# Fitting a minibinder to the helix and strand of BolA

This site on the bacterial cell division protein BolA posed a problem of mixed chemistry. A helix, a neighbouring strand and their adjoining loops presented hydrophobic side chains among polar ones, along with exposed backbone groups. A binder had to cover the greasy parts without depriving the polar groups of hydrogen-bond partners.

The target, from Pseudomonadota, had this sequence: MSVQSTIENKLNEALKPAFLEVVNESHQHAGHAHGSTDSHFKAVIVSSAFDGVGMVARHQHVYKILAEMMNNPIHALVLKTYTAEEWQKQQG

The starting design, an 88-residue helical minibinder, was: EEEEEEDEELFEELGLDEEDATFFFTSAYTMRNVFRRERAGPEASSPAFENTVETIYTRAERLARRSNLDVEDAVRLLVRLVRRALRQ

This is the structural model for those sequences.
């Protein structure tokens, strides 16, 4: 199972997102000090778990779900978190 | 919960957005795992702590430049997040 699929599975299980996009961006950073595959990811997460939850608490929750993967192998994890209402405004 | 509310206020006070939060939390949880790896060893010691303190300041300087903060503010915020991450 790939690192990306593992991230997707953990987030799907924990947050039951209405929309989830995980992108492996490690290729864009291959020339850096730690340019291995599976090191840089971006996640766009739309979930009702974020309803009424401040931005910092959302990040805290997601990083807690993925905590053991940080630095093993994830070097950087960029998050974009939305409620369904926020996501609708973003698209419209 | 009280700490999360204080962190929300601090982020707003410092003008930090979701991208900034991403950078701070990435650093905090990376350091959490460094701390836990070093403490899991049978000979966890003061040298591991000293190395970790140096890493916090180095990371905080980078975060401060990226987020346009005073280094002291970046250190304070990063330390708060690392401590919370370690309790998990």
């Amino acid at each position: 199972m790939s690192v990306q699929s593992t991230i997707e599975n953990k987030l799907n299980e924990a947050l039951k997102p209405a929309f989830l996009e995980v992108v492996n961006e490690s290729h864009q950073h291959a020339g850096h000090a730690h340019g291995s595959t599976d090191s840089h990811f971006k996640a766009v997460i739309v979930s009702s778990a974020f309803d009424g939850v401040g931005m910092v608490a959302r990040h805290q929750h997601v990083y807690k779900i993925l905590a053991e993967m940080m630095n093993n192998p994830i070097h950087a994890l960029v998050l974009k978190t939305y409620t369904a209402e926020e996501w609708q405004k973003q698209q419209g | 919960e009280e700490e999360e509310e204080e962190d929300e206020e601090l982020f707003e006070e410092l003008g930090l957005d979701e991208e900034d939060a991403t950078f701070f939390f990435t650093s905090a949880y990376t350091m959490r795992n460094v701390f836990r790896r070093e403490r899991a060893g049978p000979e966890a010691s003061s040298p591991a702590f000293e190395n970790t303190v140096e890493t916090i300041y180095t990371r905080a300087e980078r975060l401060a430049r990226r987020s346009n903060l005073d280094v002291e503010d970046a250190v304070r915020l990063l330390v708060r997040l690392v401590r919370r991450a370690l309790r998990q």

All structures and binding outcomes here were estimated by computation, and none was measured.

At the start, the binder's second helix lay along the target's H59, Y63 and M70 and reached the strand from L77 to T81. Its first helix met the target at G54 to A57. Every mutation was in the binder, and each variant was compared with the parent sequence, the best design up to that point. Only improvements were carried forward.

## E2P and T52V

E2P with T52V was expected to leave binding about as it was. Neither position, one near the binder's N terminus and one in its third helix, touched the target consistently before or after. The parent sequence was kept.

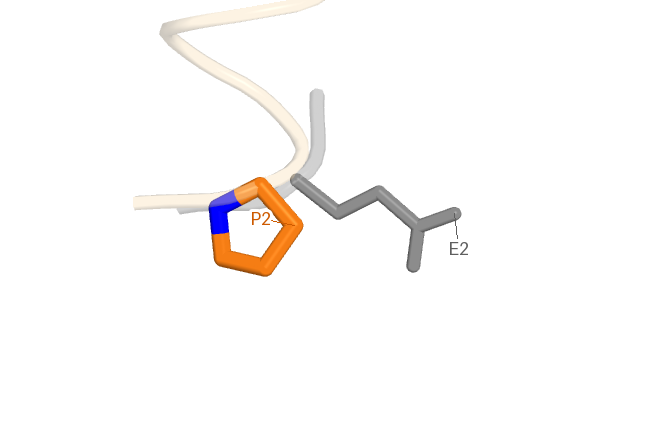
E2P is shown with no target residue near enough to draw; close-ups colour the old side chain gray, the new one orange and target residues blue. Each close-up shows one of several predicted models, with close polar atoms joined by dashes; the text follows the consensus of the predictions, so the two can differ.

## T22S and T26N

Introducing T22S and T26N into the second helix raised the predicted affinity, and this variant became the parent sequence. Binder S22 kept threonine's contacts with the target's Y63, V78 and L79 and added a hydrogen bond to H59, while binder E18 lost one to that histidine.

Binder T26 had hydrogen-bonded to the target's Y63 and L77 backbone and rested against M70. N26 instead lay against Y63 and A76 and bonded to the backbone of both H75 and L77. Unbranched polar side chains may have fitted the strand edge more easily, though the two mutations' contributions could not be separated.

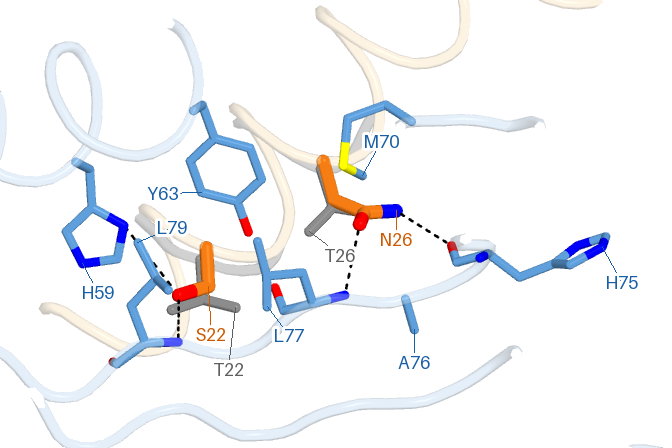
T22S and T26N are shown with target H59, Y63, M70, H75, A76, L77 and L79.

## S22L and N26I

In silico, S22L with N26I lowered affinity sharply, and the variant was dropped. No reliable binding arrangement emerged, so its contacts could not be read. Both mutations put hydrophobic bulk where the parent sequence had hydrogen-bonded to the target's H59 and backbone, which plausibly crowded the interface and left polar groups unpaired.

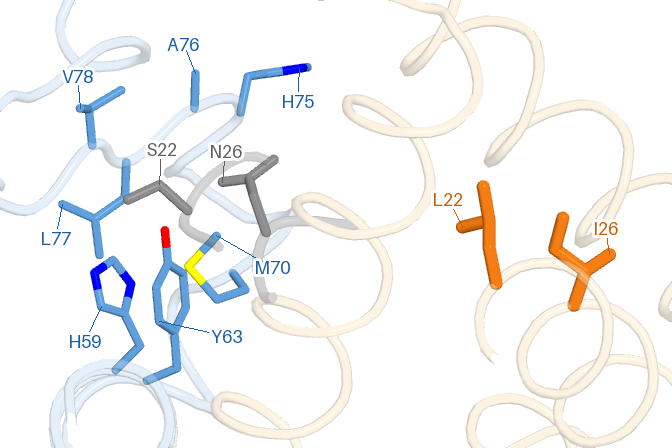
S22L and N26I, laid onto the parent sequence's pose, are shown with target H59, Y63, M70 and H75 to V78.

## F11Y and F25V

With F11Y and F25V, the binder was predicted to bind far worse. In the first helix, Y11 still touched the target's V56, as phenylalanine had. In the second, V25 kept the target's H59, Q60 and Y63 but no longer reached V56, and binder S22 lost its bond to H59. Either a hydroxyl beside the hydrophobic patch or thinner cover over V56 could have been costly, and this discarded variant did not distinguish them.

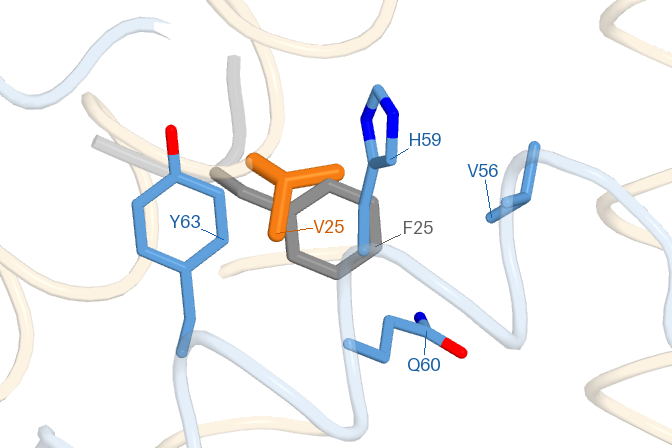
F25V is shown with target V56, H59, Q60 and Y63.

## D17E and R32H

D17E with R32H pushed predicted binding downward, and neither was kept. Binder loop position 17 only grazed the target's M55 with either acid. R32, in the second helix, had brushed the target's A67 and E68, whereas histidine made no lasting contact. Losing a positive charge near that glutamate might have mattered, but such marginal contacts explained little.

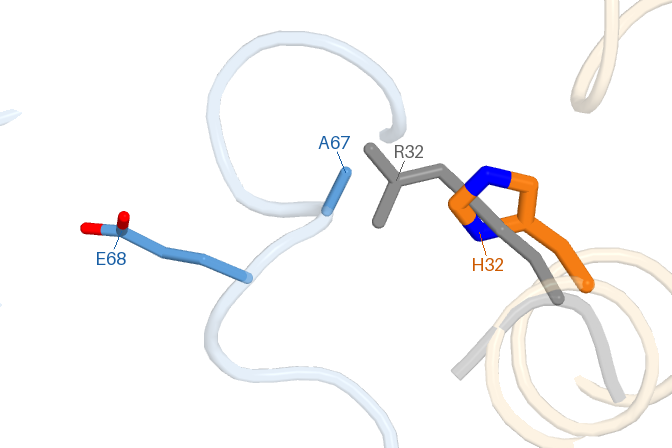
R32H is shown with target A67 and E68.

## F11Y, N26D and T30N

F11Y, N26D and T30N together were expected to weaken binding greatly, and they were set aside. The binder shifted on the target. Its D26 bonded to the target's H59 and Y63 instead of the H75 and L77 backbone, and its N30 only skimmed H75 and A76, where threonine had rested on N71. Binder Y11 stayed on the target's V56, but binder E8 lost its hold on G54 and M55.

Aspartate cannot donate a hydrogen bond to a backbone carbonyl as asparagine can, which may have encouraged the shift. F11Y, now present in two poor variants, was also suspect.

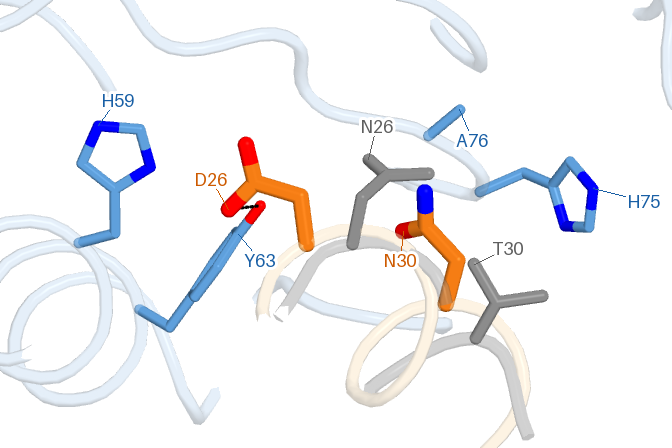
N26D and T30N, with the old binder laid onto the new pose, are shown with target H59, Y63, H75 and A76.

## N26G, V53A and L69V

Introducing N26G, V53A and L69V left the predicted affinity roughly unchanged, so the parent sequence stood. Binder positions 53 and 69 made no steady contact with the target. G26 gave up asparagine's bonds to the target backbone and had only a glancing contact with Y63 and M70. Those bonds therefore seemed dispensable, and position 26 may have tolerated an empty space more readily than bulk or negative charge.

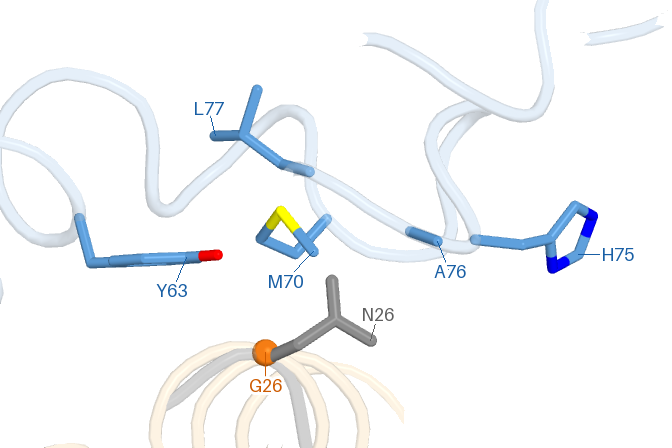
N26G is shown with target Y63, M70, H75, A76 and L77.

## F25V and E54R

In silico, F25V with E54R did not appreciably alter affinity, and the pair was not adopted. Binder position 54, in the third helix, stayed clear of the target. V25 again lost the target's V56 while keeping H59, Q60 and Y63, and the target's Q60 exchanged a hydrogen bond from binder Y29 for one from binder D7. Since valine was tolerated here, F11Y became the likelier cause of the earlier drop with F11Y and F25V.

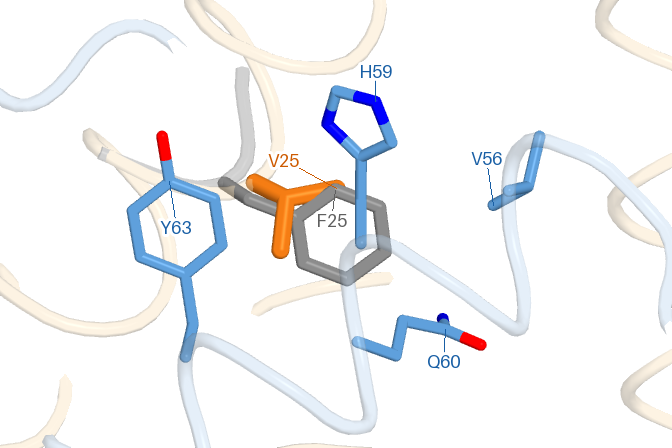
F25V is shown with target V56, H59, Q60 and Y63.

## D7L and T30I

With D7L and T30I, the binder was predicted to bind better, and both entered the parent sequence. In the first helix, L7 touched the target's V56 as aspartate had, now without placing a charge against it. In the second, I30 extended threonine's contact with the target's N71 to M70 and H75. Better hydrophobic cover at both ends of the site was a reasonable explanation, although neither mutation was tested alone.

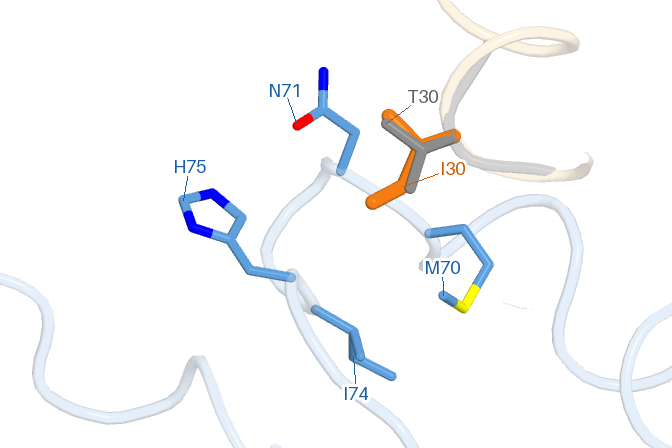
T30I is shown with target M70, N71, I74 and H75.

## E8L and V34Q

E8L with V34Q pushed modelled binding downward, and the parent sequence was retained. Binder E8 had hydrogen-bonded to the backbone of the target's M55, V56 and A57, at the start of a helix, where free amide groups welcome a carboxylate. L8 touched only V56 and made none of those bonds. Binder position 34 hardly met the target's N71 either way, so the lost helix cap was the more probable cause.

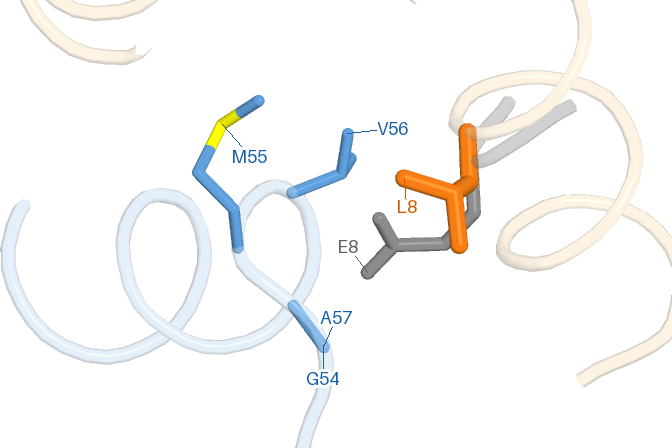
E8L is shown with target G54, M55, V56 and A57.

## L16Q, A21G and F23Y

L16Q, A21G and F23Y were expected to weaken binding severely, and none was kept. The variant had no dependable pose. In the parent sequence, binder A21 had nestled against the target's M55 and H59, while L16 and F23 only brushed the target's M55 and V78, respectively. Glycine may have removed useful packing and loosened the second helix, and the other two mutations could have disturbed the binder's own fold.

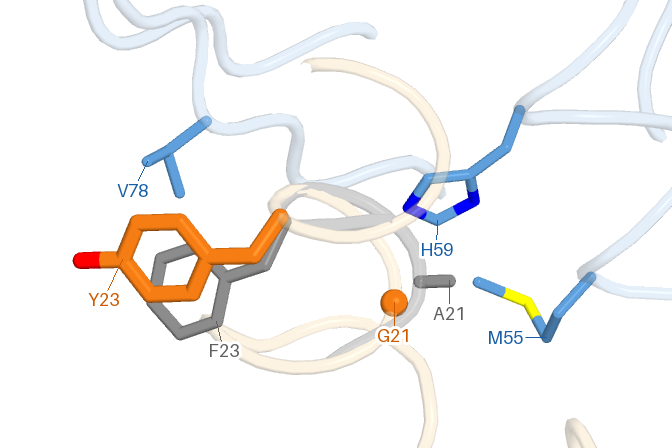
A21G and F23Y are shown with target M55, H59 and V78.

## F11D and F25M

Introducing F11D and F25M lowered the predicted affinity steeply, so the parent sequence remained. Binder F11 had covered the target's M55 and V56, but D11 reached only V56. Binder M25 kept the same three contacts as valine had, and binder E8 lost its bonds to the target's V56 and A57 backbone. A charge on the hydrophobic patch was the likeliest fault, consistent with the poor results for the more polar tyrosine at position 11.

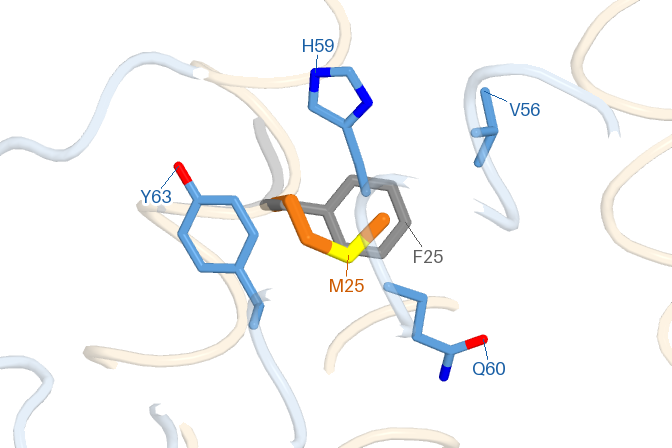
F25M is shown with target V56, H59, Q60 and Y63.

## A21E, Y29D and N33I

In silico, A21E, Y29D and N33I reduced affinity drastically and were discarded. No credible pose was found. Together they replaced the small side chain facing the target's M55 and H59 with an acid, removed the ring lying across its Y63, K64, A67 and M70, and took away the amide bonded to its A67 and M70 backbone. Any of these second-helix changes might have been responsible.

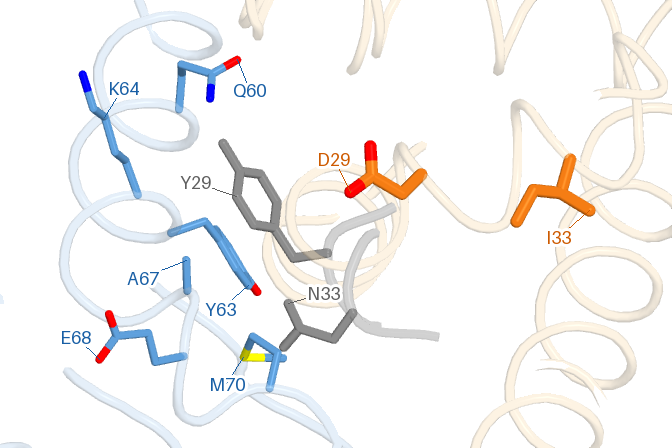
Y29D and N33I, laid onto the parent sequence's pose, are shown with target Q60, Y63, K64, A67, E68 and M70.

## E8D, F25D and I30T

With E8D, F25D and I30T, the binder was predicted to bind much worse, and the variant was dropped. The shorter D8 kept only the V56 bond of the three to the target backbone. D25 bonded to the target's H59 and touched Y63 but lost V56 and Q60, while T30 withdrew from the target's M70 and H75. Three parts of the interface thinned at once, so no single mutation could be blamed.

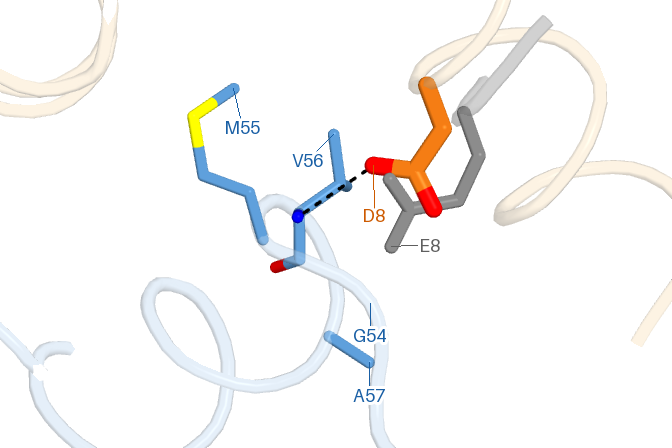
E8D is shown with target G54, M55, V56 and A57.

## E1D and N68G

E1D with N68G pushed computed binding upward, and the variant became the parent sequence. Neither the binder's first residue nor its loop position 68 had a steady contact with the target, before or after. The contacts did not explain this gain.

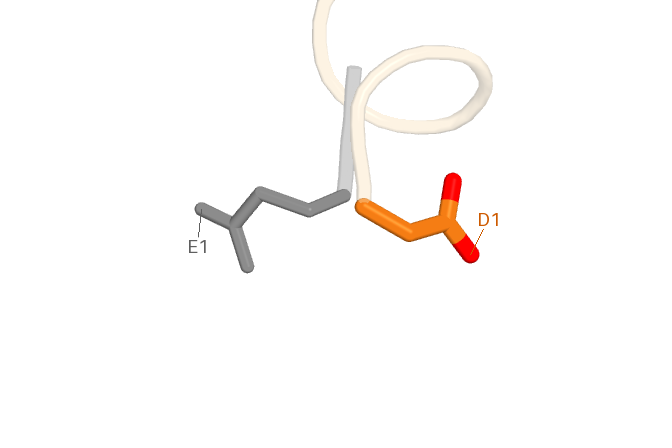
E1D is shown with no target residue near enough to draw.

## E4Q, F25V and N33S

E4Q, F25V and N33S were expected to improve binding, and all were carried forward. Binder Q4 kept its first-helix contact with the target's A57 and added a hydrogen bond to Q60, which lost its bonds to binder Y29 and R84. V25 again covered the target's H59, Q60 and Y63 without V56. S33 retained the bond to the target's M70 backbone but not to A67, and binder R32 lost a salt bridge to target E68.

Because F25V had brought no gain in earlier variants, Q4's new bond or the combination may have supplied the benefit, though none of the three was isolated.

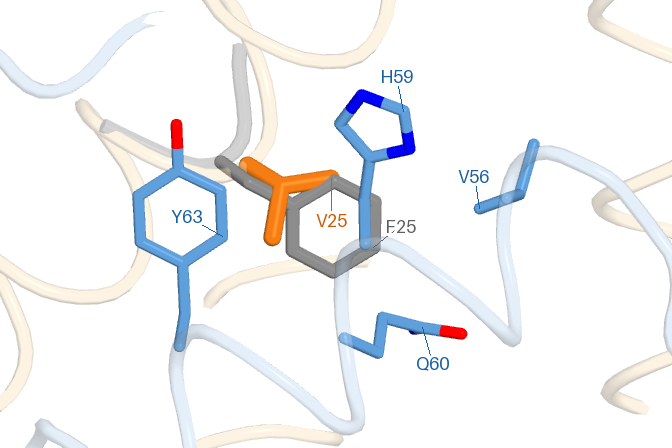
F25V is shown with target V56, H59, Q60 and Y63.

## The resulting design

That last variant was the best overall, with a confidently modelled interface and far better predicted binding than the starting design. It carried E1D, E4Q, D7L, T22S, F25V, T26N, T30I, N33S and N68G.

Its sequence was: DEEQEELEELFEELGLDEEDASFFVNSAYIMRSVFRRERAGPEASSPAFENTVETIYTRAERLARRSGLDVEDAVRLLVRLVRRALRQ

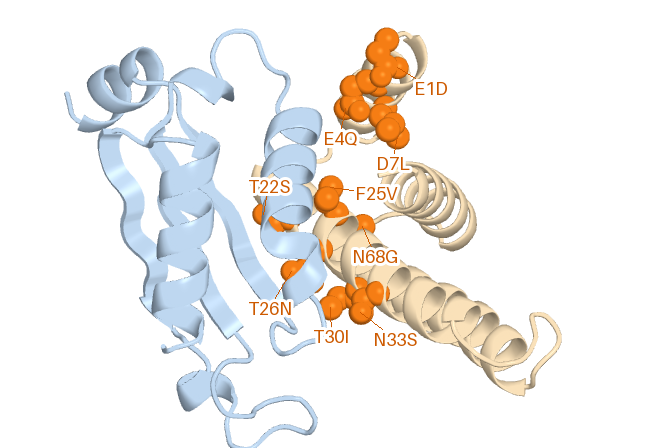
The final complex is shown with the target in pale blue, the binder in pale orange and side chains that differ from the start as orange spheres.

## What this target wants from a binder

At the start of the target helix, the predictions favored a glutamate at binder position 8, long enough to cap the M55 to A57 backbone. They favored hydrophobic cover beside it from binder F11 and L7, and accommodated a glutamine at position 4 bonded to the target's Q60.

Along the second helix, the favored design kept A21 small against the target's M55 and H59, and S22 small and polar between the target's helix and strand. Position 25 accepted phenylalanine or valine, and position 26 asparagine or glycine. Binder Y29 and I30 covered the surface around the target's M70, with a small polar residue at 33 bonded to its backbone. Binder E18 held the target's T81 in the final design but was never varied.

The predictions disfavored losing the glutamate at binder position 8, polar groups at 11, glycine at 21, hydrophobic bulk at 22 and 26, and acids at 21, 25, 26 and 29. All of these warnings came from combined mutations, so each remained an inference about the individual position.